Engineer: The target is the Activator of Hsp90 ATPase homologue 1/2-like C-terminal domain-containing protein from Actinomycetes.

Target sequence: MGSTELIVEPGRQDVVVVHDFDAPAEVAFRAYTDPALMPRWKGSERFAVAVDEHDLRVGGRWRLVMTRGDGTEYAMHGVFHEVSAPHRLVSTYEFEAGGPGALQLVVETFEPTPTGCRLTSVSLFASVEDRDRWVPSGGLESGTRASMEALDRVLAS

Starting minibinder: MSEEDRERLYEFQGVLFIIDQSLWSDESPVDPEELHSAIERMVNNPRDKELLKEFVEKIFVAEDNEELDRAQKKVTDKFLASLQ

Predicted structure:
Amino acid sequence: MGSTELIVEPGRQDVVVVHDFDAPAEVAFRAYTDPALMPRWKGSERFAVAVDEHDLRVGGRWRLVMTRGDGTEYAMHGVFHEVSAPHRLVSTYEFEAGGPGALQLVVETFEPTPTGCRLTSVSLFASVEDRDRWVPSGGLESGTRASMEALDRVLAS
Amino acid sequence: MSEEDRERLYEFQGVLFIIDQSLWSDESPVDPEELHSAIERMVNNPRDKELLKEFVEKIFVAEDNEELDRAQKKVTDKFLASLQ
């Protein structure tokens, strides 16, 4: 199992996730970007995830729908701006119900390590105010770690 | 829908999303201060604040996820009924 770190520093407009995979970048990147696998690691016992669109190419759209047991749906979508397999992915992220300020630029890199690869995911808000509005000072670590641990299990299966 | 009601809708949905992120799994630790902070920073309408604070109180006394889901549905229904 790899390790996960979430970094939310005061005064910055980004959220950084660092995760060490026990798999090489080619394997991790493929699993990370496979829409067939996303429901297995992006969801939880409270949320089912469905992939509505996932056109992994420059200019392609993606869209996810997350559903709670009571039928509540949250949707987010974006556009891929760079797809440089297996090392780099740049996309936008927009929470559809969030209105102004709910947009992020997401830059993800997969770099080789002695035991596999390291994912660094930088989610950049338009301003510090936007980041502080949407990202609490705590409370995101458990969900983030749970998703990365689930992805590690997908990779080991 | 008025501009004010549209803004209220975005605020309400944003807070529910943040709360749901904090409740991501059954084992997620939940900090009441983070949930109250989300309400204070994201919601302007005082009646909407009161409604969401009532929901947050129910989160900490609910015995299972089914009870949580019913509480969230109830607060959502009340909110939606207040939109014109």

Analyst: Every structure and outcome here is predicted, and none rests on a binding measurement.

Engineer: What happens with p.Ser25Asp, p.Leu68Glu and p.Asp69Leu in the binder?

Analyst: This mutant is computed to be strongly unfavorable, leaving the starting design as the incumbent, our best so far. Ser25 and Leu68 only graze the target, but Asp69 forms a salt bridge with target Arg68, which leucine cannot make. That loss may matter, though the mutant has no reliable placement to inspect.

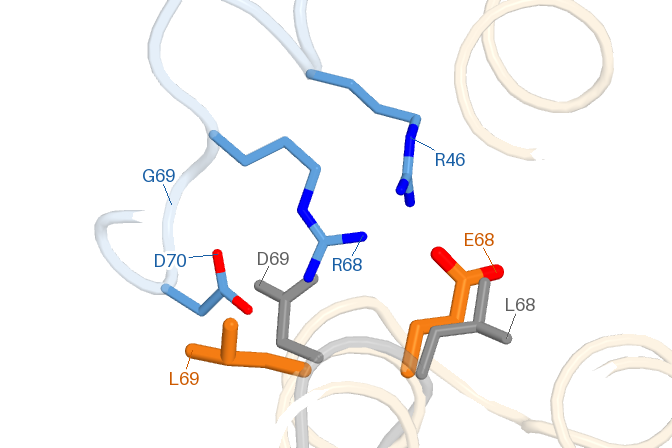
Binder swaps p.Asp69Leu and p.Leu68Glu, overlaid on the earlier pose near target Arg46, Arg68 and Asp70, with old side chains gray, new ones orange and target residues blue. Only one of the repeated predictions is pictured each time, with dashes for its possible hydrogen bonds; some don't hold up in repeat predictions, and the text doesn't count them.

Engineer: How about p.Tyr10Val, p.Phe17Tyr and p.Asp20Ser?

Analyst: The calculation heavily disfavors them and finds no convincing binding mode. In the incumbent, Tyr10 lies against the target's Ala97–Pro100 loop, Phe17 nestles against target Tyr74, Met76 and Phe95, and Asp20 pairs with target Arg46 and Arg68. Shrinking the first, adding a hydroxyl to the second and neutralizing the third could each hurt.

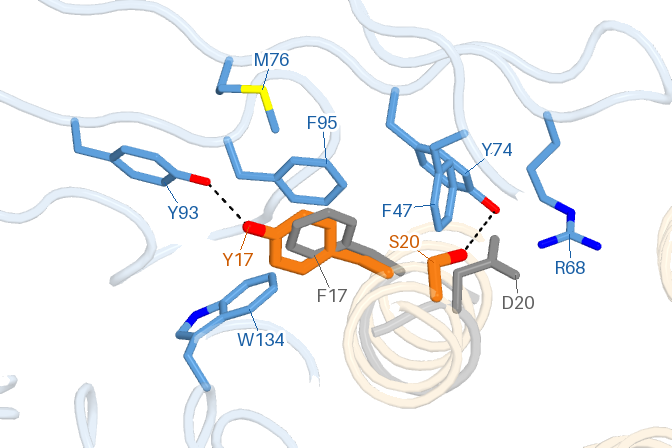
Swaps p.Phe17Tyr and p.Asp20Ser with target Arg68, Tyr74, Met76 and Phe95.

Engineer: And p.Gln13Tyr, p.Trp24Glu and p.Met42Phe?

Analyst: They are computed to be about neutral, so the incumbent stays. Tyr13 lacks glutamine's hydrogen bond to the target's Ala97 backbone, and Phe42 keeps target Arg133 but loses Trp134. Glu24 gives up much of tryptophan's broad packing, while hydrogen-bonding to target Ser44 and pairing with Arg46. The polar gains may offset the losses.

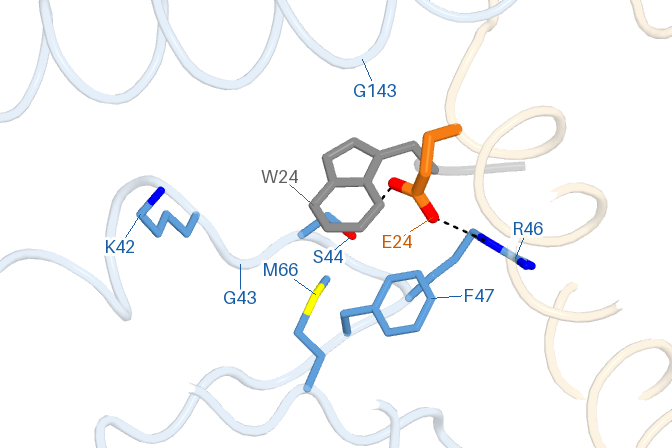
Swap p.Trp24Glu with target Ser44, Arg46, Phe47 and Met66.

Engineer: What do p.Ile18Pro, p.Glu34Ile and p.Asn65His do?

Analyst: They are strongly disfavored by the calculation, and the binder's position becomes uncertain. Ile18 rests on target Trp134, and proline, lacking a backbone NH, probably distorts the first helix there. Isoleucine also cannot reproduce Glu34's hydrogen bonds to target Ser137. Asn65 has little contact to lose.

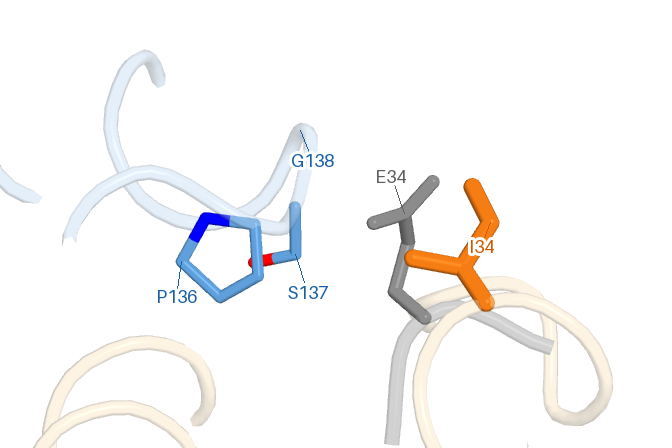
Swap p.Glu34Ile with target Pro136, Ser137 and Gly138.

Engineer: What about p.Gly14Ser, p.Ile18Val and p.Lys73Arg?

Analyst: This mutant is computed to be favorable and becomes the incumbent. Ser14 reaches target Trp134, which glycine only brushed, and Val18 preserves contact with that ring. In the fourth helix, Arg73 hydrogen-bonds to the target's Asp70 backbone, where lysine had no stable partner. Either new contact could explain the gain.

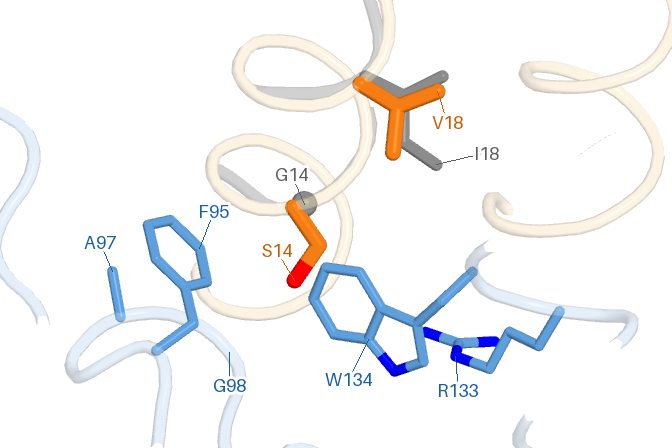
Swaps p.Gly14Ser and p.Ile18Val with target Phe95, Arg133 and Trp134.

Engineer: On that background, how do p.Tyr10His, p.Met42Phe and p.Gln72Ala fare?

Analyst: The calculation finds little difference, and they are not kept. His10 loses target Pro100 but hydrogen-bonds to the Ala97 backbone, while binder Gln13 lets go of it. Phe42 covers target Arg133 and Trp134 as methionine did. Ala72 forfeits glutamine's hydrogen bonds to target Arg68 and Tyr74, so those appear dispensable in this combination.

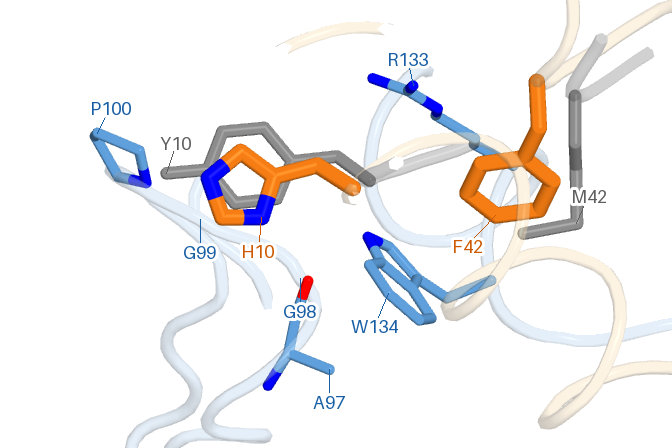
Swaps p.Tyr10His and p.Met42Phe with target Ala97–Pro100, Arg133 and Trp134.

Engineer: What comes of p.Leu16Ser, p.Trp24Glu and p.Arg41Lys?

Analyst: They are favored by the calculation, giving a new incumbent. Ser16, like leucine, merely skims target Tyr74. Glu24 sheds most of tryptophan's packing but hydrogen-bonds to target Ser44. Lys41 still bonds to the target's Asp132 backbone and trades Arg133 for Pro136. Binder Gln21 gains a backbone-to-backbone hydrogen bond with target Gly143, and binder Ala38 meets Pro136. Removing the bulky ring may let the helices settle differently, although p.Trp24Glu brought no net gain with its earlier companions.

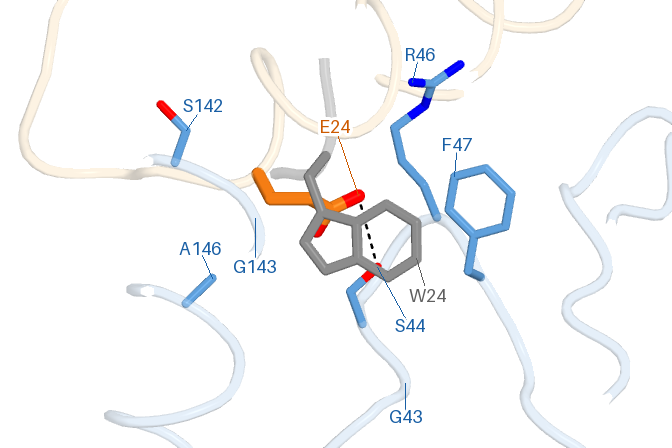
Swap p.Trp24Glu with target Ser44, Arg46 and Gly143.

Engineer: Suppose the binder takes p.Gln21Glu, p.Asp69Glu and p.Gln72Glu?

Analyst: The computed effect is markedly unfavorable. Glu21 retains the contacts with target Gly143. Glu69 loses aspartate's salt bridge to target Arg46, while Glu72 pairs with Arg46 and Arg68 but sits close to the target's acidic Asp70. Binder Arg73 also loses its salt bridge to Asp70. Extra negative charge may upset this mixed-charge patch despite the new pairings.

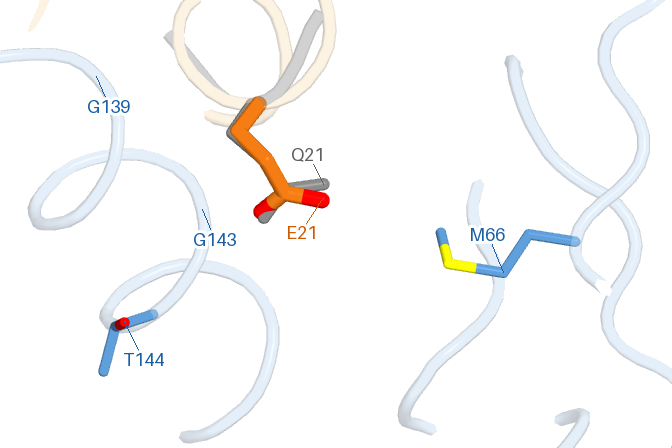
Swap p.Gln21Glu with target Met66, Gly139, Gly143 and Thr144.

Engineer: And p.Glu11Arg, p.Gln13Tyr and p.Asp69Asn?

Analyst: These are computed to be roughly neutral, and the incumbent stands. Arg11 brings like charge near target Arg133, which glutamate scarcely contacted. Tyr13 leans on target Ala97 without glutamine's hydrogen bond. Asn69 exchanges the salt bridge with target Arg46 for contact with Gly69 and Asp70, suggesting that charge at binder position 69 is not essential.

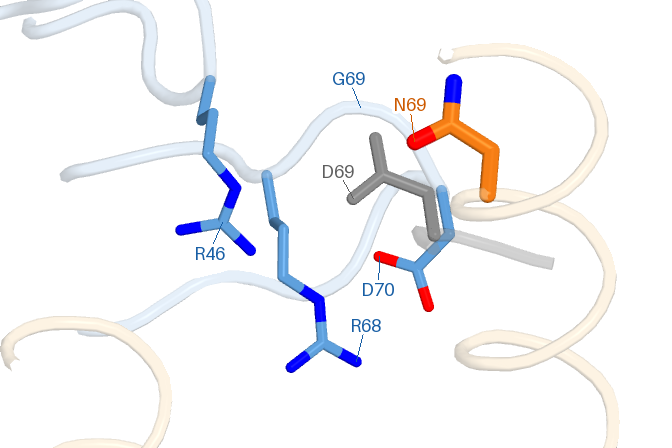
Swap p.Asp69Asn with target Arg46, Arg68, Gly69 and Asp70.

Engineer: What is the effect of p.Tyr10Leu, p.Ser16Met and p.Arg73Lys?

Analyst: The calculation disfavors them by a wide margin. Leu10 touches target Ala97 instead of tyrosine's Gly98–Pro100 stretch. Lys73 loses arginine's salt bridge to target Asp70 and hydrogen bond to Thr72. Met16 gains a backbone hydrogen bond to target Tyr74, but binder Gln13, Gln21 and Lys41 lose theirs to the target's backbone. A flat ring and arginine's branched tip may suit the two loops better.

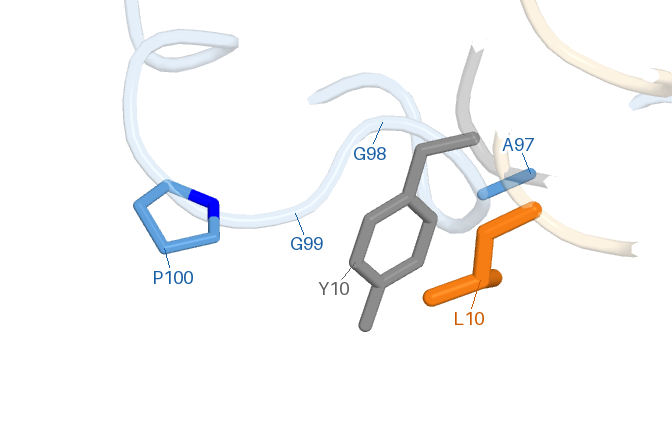
Swap p.Tyr10Leu with target Ala97–Pro100.

Engineer: How do p.Gln13Leu, p.Ser14Ile and p.Gln21Val turn out?

Analyst: They are computed to be very unfavorable, with no dependable docked arrangement. The original residues touch target Ala97, Trp134 and Gly143, respectively. Tyrosine is tolerated at 13 without glutamine's hydrogen bond, so losing it seems an insufficient explanation. Branched side chains at 14 and 21 might crowd the target, but that is conjecture.

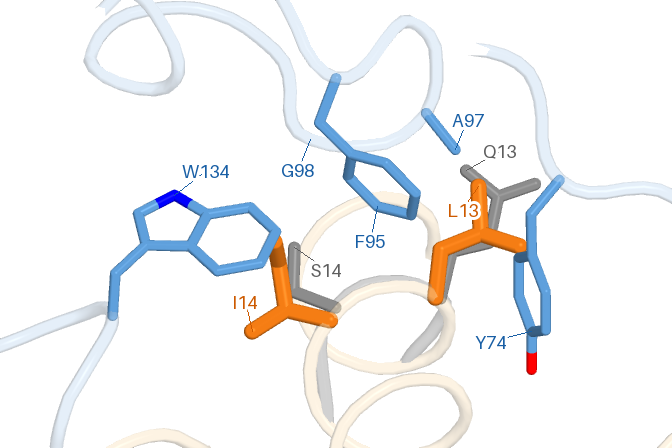
Swaps p.Gln13Leu and p.Ser14Ile, overlaid on the earlier pose near target Phe95, Ala97 and Trp134.

Engineer: What about p.Gln13Phe, p.Gln21Ser and p.Leu23Gln?

Analyst: This mutant is sharply disfavored by the calculation. Phe13 leaves target Ala97 for Thr72. Ser21 keeps the backbone bond to target Gly143 but loses glutamine's packing there, and position 23 remains peripheral. Binder Phe17 shifts from target Met76 toward Phe47, which may signal a poorer fit at the hydrophobic patch.

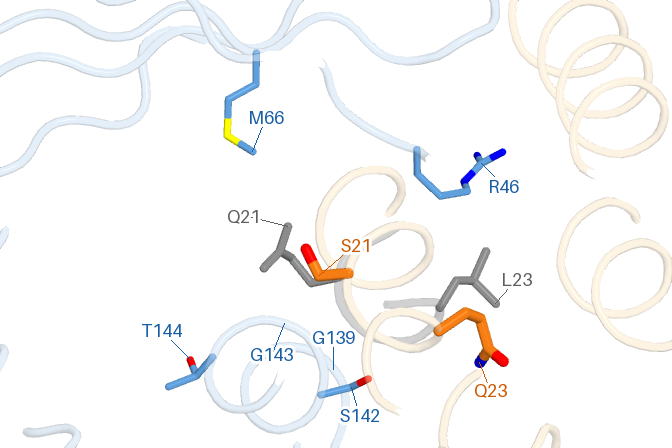
Swaps p.Gln21Ser and p.Leu23Gln with target Arg46, Ser142 and Gly143.

Engineer: And p.Tyr10Met, p.Glu11Thr and p.Arg73Val?

Analyst: They are computed to be strongly unfavorable. Met10 holds target Gly98 and Gly99 but loses Pro100, and Thr11 gives up only a faint contact with target Arg133. Val73 touches target Asp70 but can neither pair with it nor hydrogen-bond to Thr72. Again, the ring at 10 and the arginine at 73 go together, so their contributions cannot be separated.

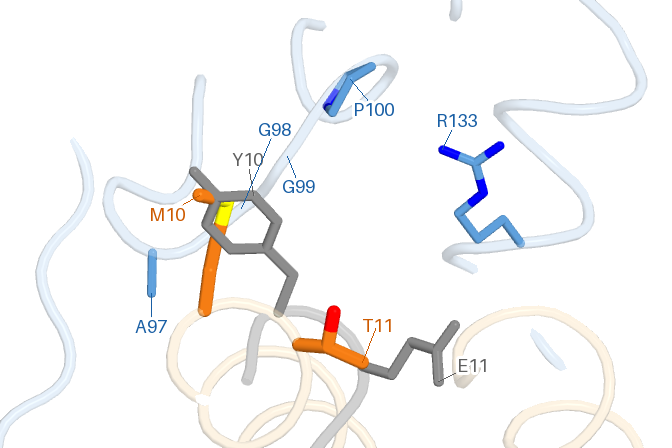
Swaps p.Tyr10Met and p.Glu11Thr with target Ala97–Pro100 and Arg133.

Engineer: What happens with p.Tyr10His, p.Gln13Tyr and p.Asn44Thr?

Analyst: The calculation favors this mutant, and it takes over as incumbent. His10 releases target Pro100, stays on Gly98 and Gly99, and supplies the hydrogen bond to the Ala97 backbone that Gln13 used to make. Tyr13 rests against Ala97, and binder Ser22 gains target Leu140. The swaps at 10 and 13 each appeared separately in neutral mutants, so they may complement each other. Position 44 has no lasting target contact either way, though an indirect effect is possible.

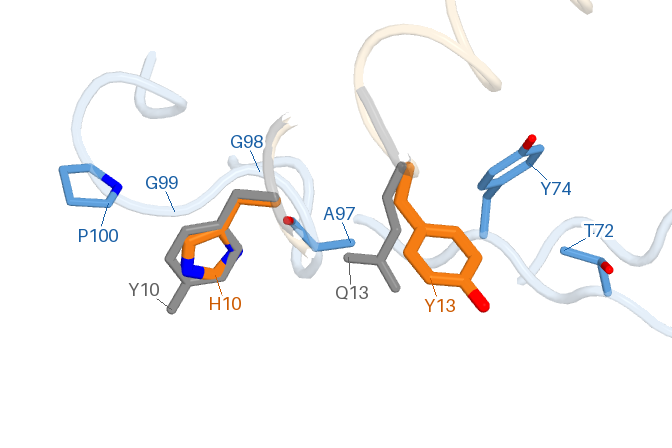
Swaps p.Tyr10His and p.Gln13Tyr with target Thr72, Tyr74 and Ala97–Pro100.

Engineer: How about p.Ser16Leu, p.Ile39Val and p.Met42Phe?

Analyst: They are heavily disfavored by the calculation. Leu16 only grazes the target, position 39 stays off the interface, and Phe42 adds target Arg133 to methionine's Pro136 contact. Those local changes don't explain the drop. Elsewhere, binder Tyr13 slips off target Ala97, and binder Val18 and Ser22 leave target Leu140, hinting at a displaced first helix.

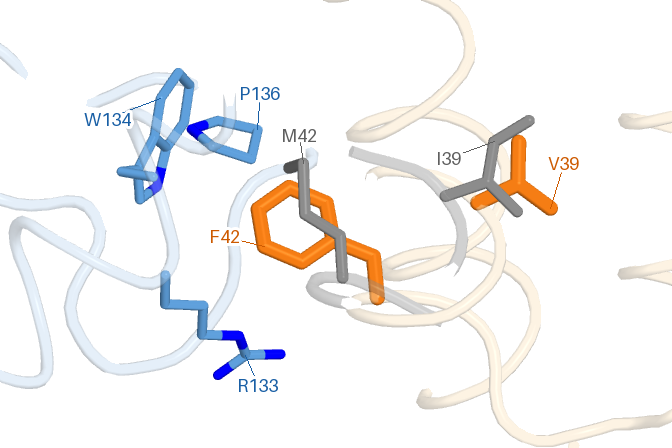
Swaps p.Met42Phe and p.Ile39Val with target Arg133, Trp134 and Pro136.

Engineer: Which design comes out best?

Analyst: It is the one carrying p.Tyr10His, p.Gln13Tyr, p.Gly14Ser, p.Leu16Ser, p.Ile18Val, p.Trp24Glu, p.Arg41Lys, p.Asn44Thr and p.Lys73Arg. It is computed to be far more favorable than the start, with a confidently predicted interface.

Final sequence: MSEEDRERLHEFYSVSFVIDQSLESDESPVDPEELHSAIEKMVTNPRDKELLKEFVEKIFVAEDNEELDRAQRKVTDKFLASLQ

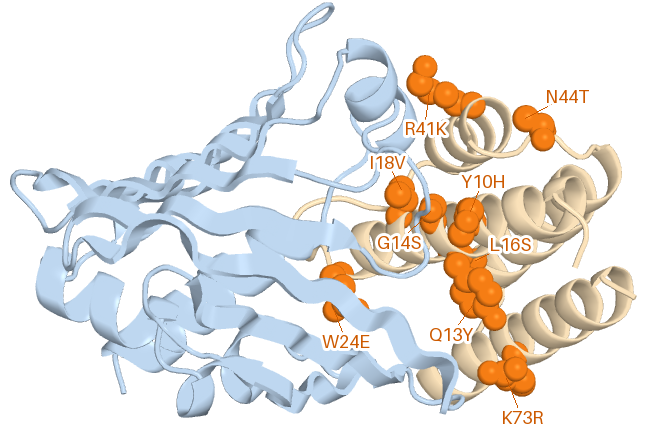
The final complex, with the target pale blue, the binder pale orange and side chains that differ from the start as orange spheres.

Engineer: So what does this target want from a binder?

Analyst: The predictions favor a first helix that sets Phe17 against target Met66, Tyr74, Met76 and Phe95, and acidic Asp20 against target Arg46 and Arg68. They favor rings at binder positions 10 and 13, with histidine bonding to the target's Ala97 backbone. Compact Ser14 suits target Trp134, Val18 suits Pro136 and Leu140, Gln21 fits against Gly143, and polar Glu24 serves at Ser44.

In the binder's second helix, Lys41 and Met42 cover target Pro136. In the fourth, Asp69 and Gln72 engage the target's arginines, and Arg73 pairs with target Asp70.

Swaps come in groups, so individual blame is uncertain, but the predictions argue against proline in the first helix, non-aromatic residues at 10, branched hydrophobic residues at 14 and 21, disturbing Phe17 and Asp20, replacing Arg73, and adding acid near target Asp70.